# Nanobody design against a DUF1858 protein

The target is a DUF1858 domain-containing protein from Rhodobacterales.

Target sequence: MRHEIDDPDLPLAELLRRWPGAIAPFLARRMICPGCPIAPFHTVRDACAEYDLDEDSFRAEIRAAAKLS

Starting nanobody, numbered sequentially along the chain: EVQLVESGGGLVQPGGSLTLSCAASGSFDYIYDMAWYRQAPGKKRELVAGRTNDGSTYYMDSVKGRFTISRDNAKNSVYLQMNSLRAEDTAVYYCAARVVIRGEYRRYWGQGTLVTVSS

None of these binders was made or assayed, so all structures and binding effects are predictions.

## CDR3 around target Asp9

The first design makes the edit Arg106→Tyr in the binder's CDR3 loop, and predicted binding is weaker. Arg106 only grazes target Asp9, yet with tyrosine the binder cannot be placed reliably. Losing a positive charge near an acidic residue may matter, but so slight a contact explains little. The starting nanobody remains the parent sequence, which changes only when an edit improves on it.

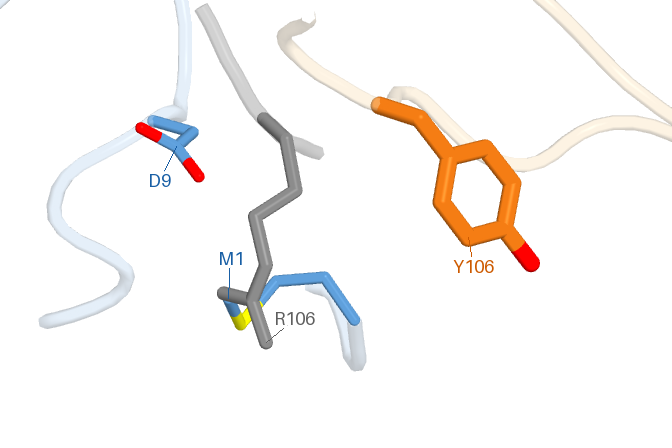
Arg106→Tyr near target Met1 and Asp9, with the old side chain gray, the new one orange and target residues blue. Throughout, dashed lines are the polar contacts of just the one model drawn; the text follows the consensus of the predictions, so the two can differ.

Arg98→Asp, also in CDR3, is computed to be unfavorable. Arg98 hydrogen-bonds to the backbone of target Asp9 and Phe41 and rests against Pro11, whereas the variant has no dependable binding geometry. Aspartate cannot donate those bonds, and its charge probably repels Asp9.

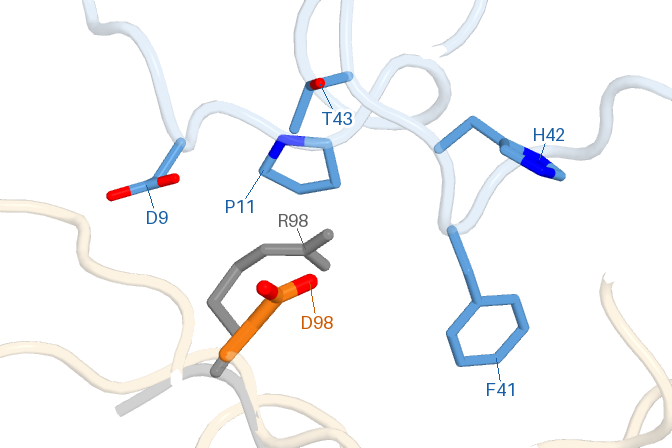
Arg98→Asp overlaid on the parent pose, with target Asp9, Pro11 and Phe41.

Arg98→Tyr also weakens predicted binding, leaving the binder's placement uncertain. Tyrosine is large and can donate a hydrogen bond, but its single hydroxyl is unlikely to bridge two stretches of target backbone as arginine's guanidinium group does.

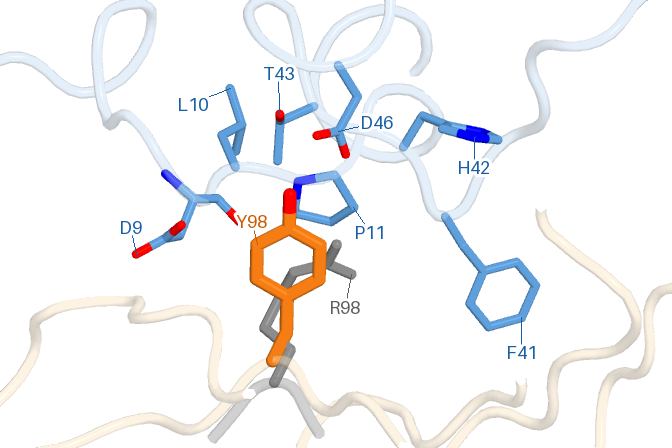
Arg98→Tyr overlaid on the parent pose, with target Asp9, Pro11 and Phe41.

With Tyr105→Asp, predicted binding is weaker. The parent's CDR3 tyrosine lies across target Asp9, Leu10 and Pro11, and no clear pose emerges without it. Aspartate plausibly gives up that broad packing surface while setting one acid beside another.

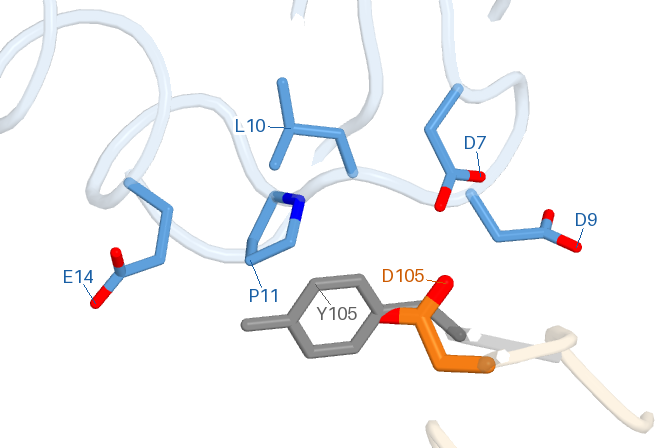
Tyr105→Asp overlaid on the parent pose, with target Asp9, Leu10 and Pro11.

Arg107→Gly is computed to be unfavorable. Arg107 leans on target Asp9, hydrogen-bonds to it through the binder's backbone, and forms a salt bridge with target Asp46. The variant's pose is unresolved. Glycine could still make a backbone bond, so the missing side chain or a floppier CDR3 is the likelier cause.

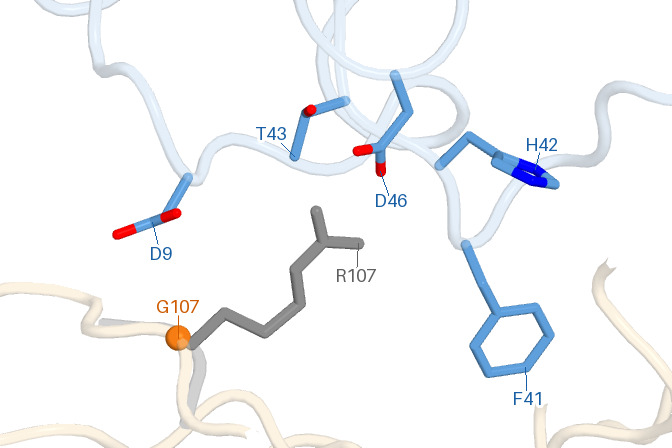
Arg107→Gly overlaid on the parent pose, with target Asp9 and Asp46.

## CDR2 beside target Phe41

Thr52→Asn, in CDR2, leaves predicted binding about the same. Threonine sits against target Phe41, while asparagine only brushes it. The site seems to tolerate either small, neutral side chain, and the parent sequence keeps threonine.

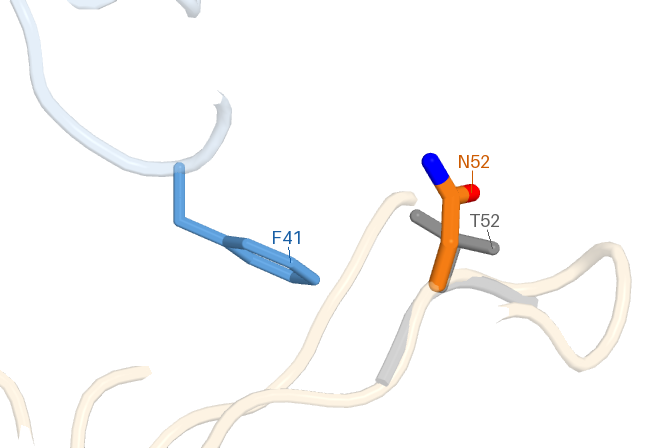
Thr52→Asn beside target Phe41.

## CDR3 along target Asp7 to Pro11

Predicted binding is weaker for Tyr105→Val. The ring's contacts with target Asp9, Leu10 and Pro11 give way to an uncertain pose. Since valine is uncharged, repulsion cannot explain both losses at this position; a side chain too short to cover the patch could.

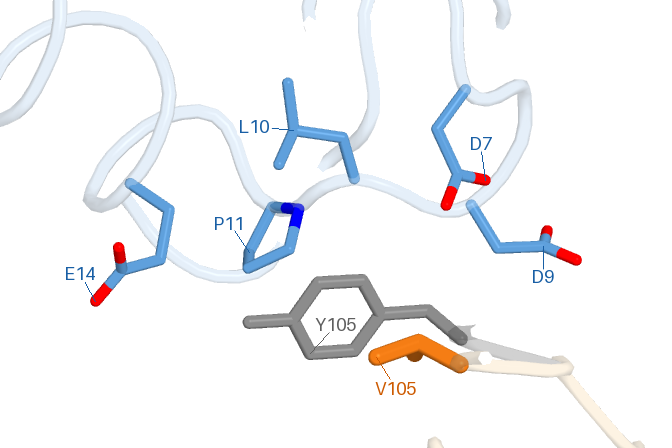
Tyr105→Val overlaid on the parent pose, with target Asp9, Leu10 and Pro11.

Predicted binding is stronger for Glu104→Phe. Glutamate hardly reaches target Asp7, whereas phenylalanine packs against it. The gain may come from that packing, from removing a negative charge near an acid, or from both. Although the salt bridge between binder framework Lys44 and target Asp52 is lost, this design becomes the parent sequence.

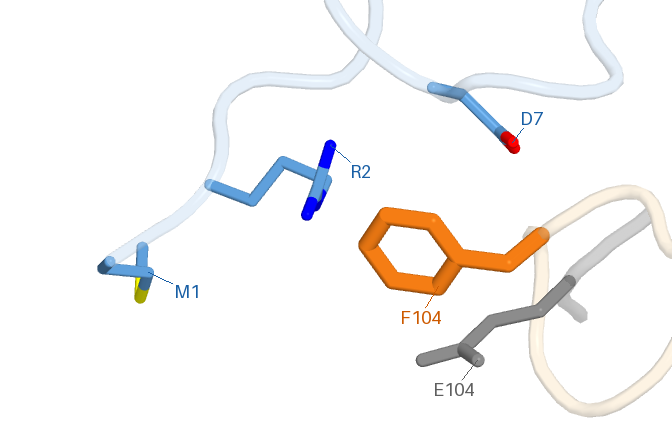
Glu104→Phe with target Met1, Arg2 and Asp7.

Tyr105→Met is computed to be strongly unfavorable. In the new parent, Tyr105 covers target Asp7, Asp9, Leu10 and Pro11, and its backbone hydrogen-bonds to Asp7. Methionine yields no trustworthy arrangement, suggesting that a long, flexible chain is a poor substitute for a flat ring.

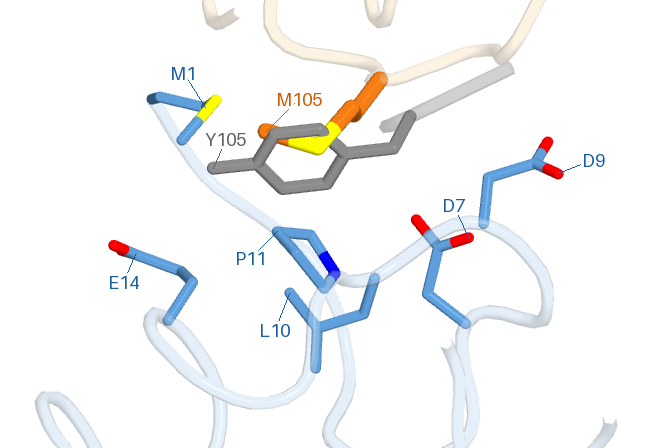
Tyr105→Met with target Asp7, Asp9, Leu10 and Pro11.

## CDR1 and CDR2 at target Pro40 and Phe41

Asp33→Asn, in CDR1, makes predicted binding much stronger. Both residues touch target Phe41, but asparagine adds a hydrogen bond to the backbone of target Pro40. Its amide can donate to a carbonyl, which a charged carboxylate cannot, and is probably easier to bury.

The surrounding contacts shift too. Binder Tyr32 gains packing with target Pro40, binder Ala35 with Phe41, and binder Leu47 with Ile38. Meanwhile Leu47 leaves target His42, binder Tyr58 leaves target Ala39, and binder Arg98 loses its bond to the Phe41 backbone. Asn33 joins Phe104 in the parent sequence.

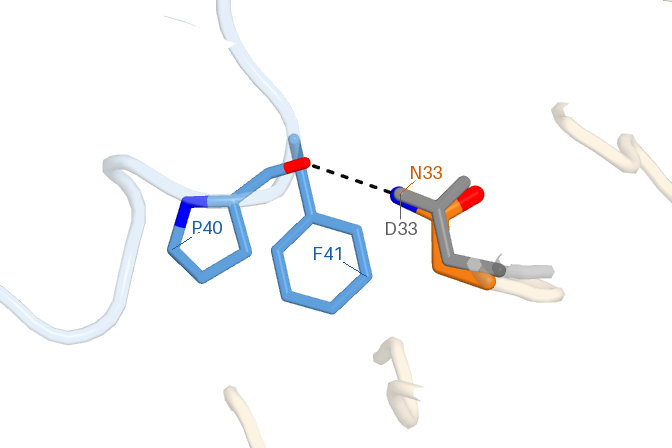
Asp33→Asn with target Pro40 and Phe41.

Thr52→Glu makes predicted binding much weaker. Threonine now nestles against target Pro40 and Phe41, while the glutamate design has no well-defined pose. Given that asparagine is tolerated in the starting sequence, the likely problem is a longer, charged group against these nonpolar rings.

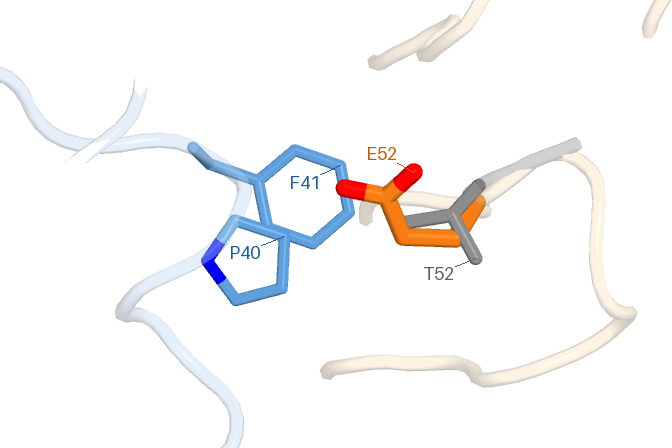
Thr52→Glu overlaid on the parent pose, with target Pro40 and Phe41.

## CDR3 near the target's N-terminus

Gly103→Arg is computed to be favorable. Glycine makes only glancing contact with target Glu4, whereas arginine lies against it and forms a salt bridge. A long, positive side chain appears well suited to reaching this acid, and Arg103 is carried into the parent sequence.

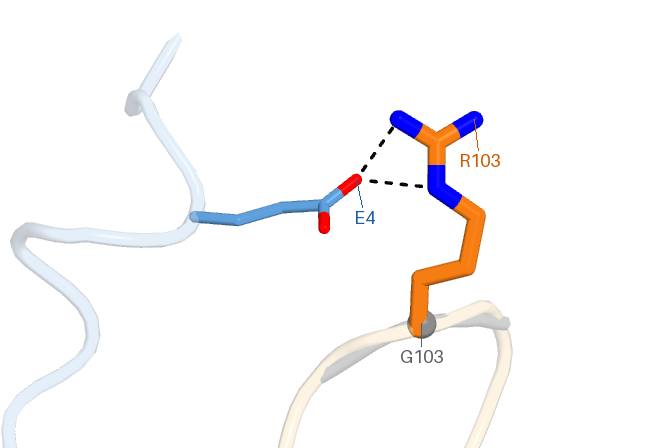
Gly103→Arg beside target Glu4.

## The target surface from Pro37 to Phe41

Tyr58→Phe, in CDR2, is computed to be roughly neutral. Either ring contacts target Pro37, Ile38 and Phe41, so the hydroxyl seems to add little on this hydrophobic surface. The parent sequence retains tyrosine.

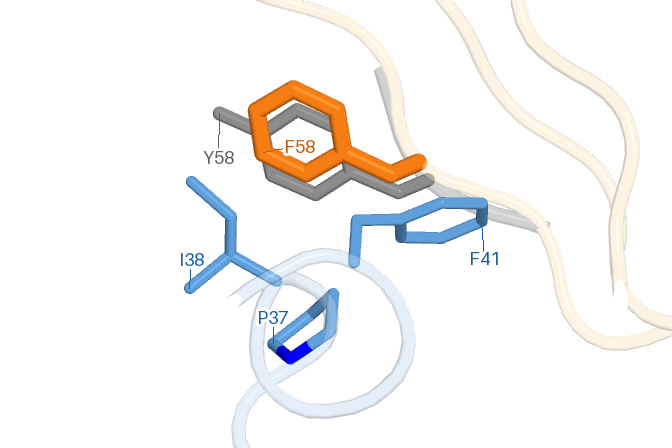
Tyr58→Phe with target Pro37, Ile38 and Phe41.

With Asn33→Glu, predicted binding is far weaker. Asparagine bonds to the target's Pro40 backbone and touches Phe41, but the glutamate variant cannot be positioned with confidence. Like aspartate, glutamate is charged and lacks a side-chain donor, which probably explains why both trail asparagine. Its extra length may also crowd the site.

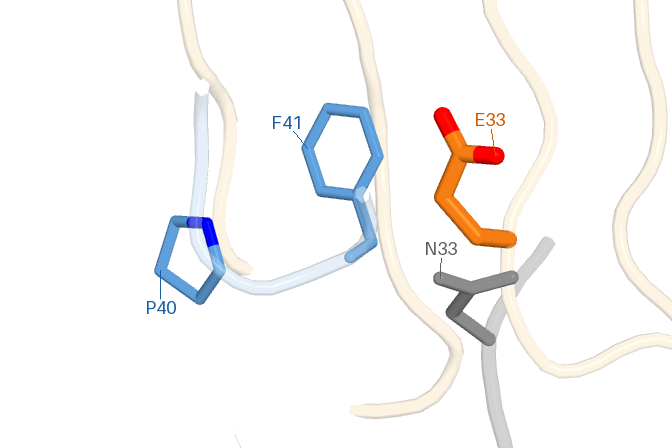
Asn33→Glu with target Pro40 and Phe41.

## CDR3 at target Pro11 and CDR2 at target Phe41

Tyr105→Leu is computed to be highly unfavorable. Tyrosine spans target Asp9, Leu10 and Pro11 while its backbone bonds to Asp7; with leucine, the binding geometry is unclear. Alongside valine and methionine, this suggests that hydrophobicity alone is insufficient. No design tries another aromatic residue here, so the roles of ring and hydroxyl cannot be separated.

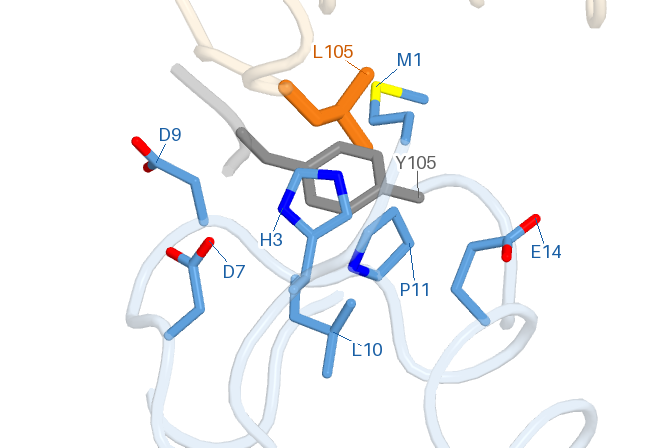
Tyr105→Leu with target Asp7, Asp9, Leu10 and Pro11.

After Arg51→Ile, in CDR2, predicted binding is essentially unchanged. Both residues merely skim target Phe41, which may be why so large a chemical change matters so little. The edit is not kept.

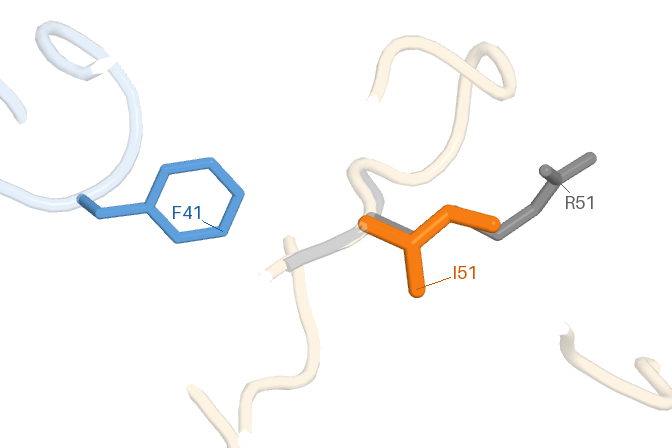
Arg51→Ile beside target Phe41.

## The whole interface

The best design combines Asp33→Asn, Gly103→Arg and Glu104→Phe. Its interface is modelled with confidence, and its predicted binding is much stronger than that of the starting nanobody.

Final sequence: EVQLVESGGGLVQPGGSLTLSCAASGSFDYIYNMAWYRQAPGKKRELVAGRTNDGSTYYMDSVKGRFTISRDNAKNSVYLQMNSLRAEDTAVYYCAARVVIRRFYRRYWGQGTLVTVSS

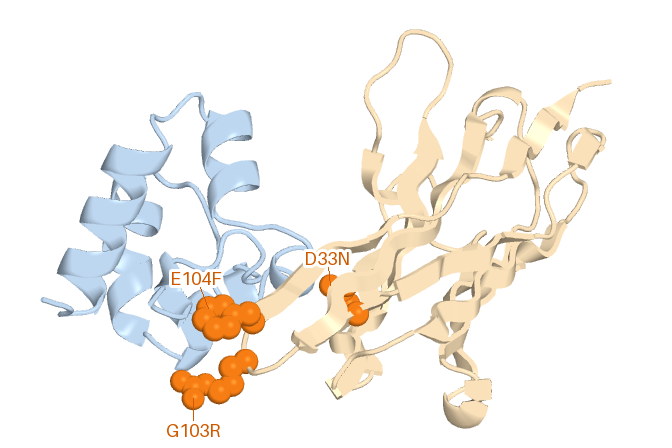
The final complex, with the target pale blue, the binder pale orange and the side chains that differ from the start as orange spheres.

Around target Pro37, Ile38, Pro40 and Phe41, the predictions favor a neutral, close-fitting binder surface. That means an amide donor at position 33, a small uncharged residue at 52, and either tyrosine or phenylalanine at 58, with Ala35 and Leu47 adding packing. Binder Tyr32 reaches from target Pro40 to Pro11 and hydrogen-bonds to Glu14.

Along the target's acidic N-terminal stretch, they favor basic and aromatic CDR3 residues. Binder Arg98 forms a salt bridge with target Asp9 and bonds to its backbone, while binder Arg103 pairs with Glu4. Phe104 covers target Arg2, Glu4 and Asp7, and Tyr105 covers target Asp9 to Pro11. Binder Arg106 and Arg107 also appear worth keeping, although neither is among the main final contacts.

The predictions disfavor acidic side chains at binder positions 33, 52, 98, 104 and 105, tyrosine in place of Arg98, and aliphatic replacements for Tyr105.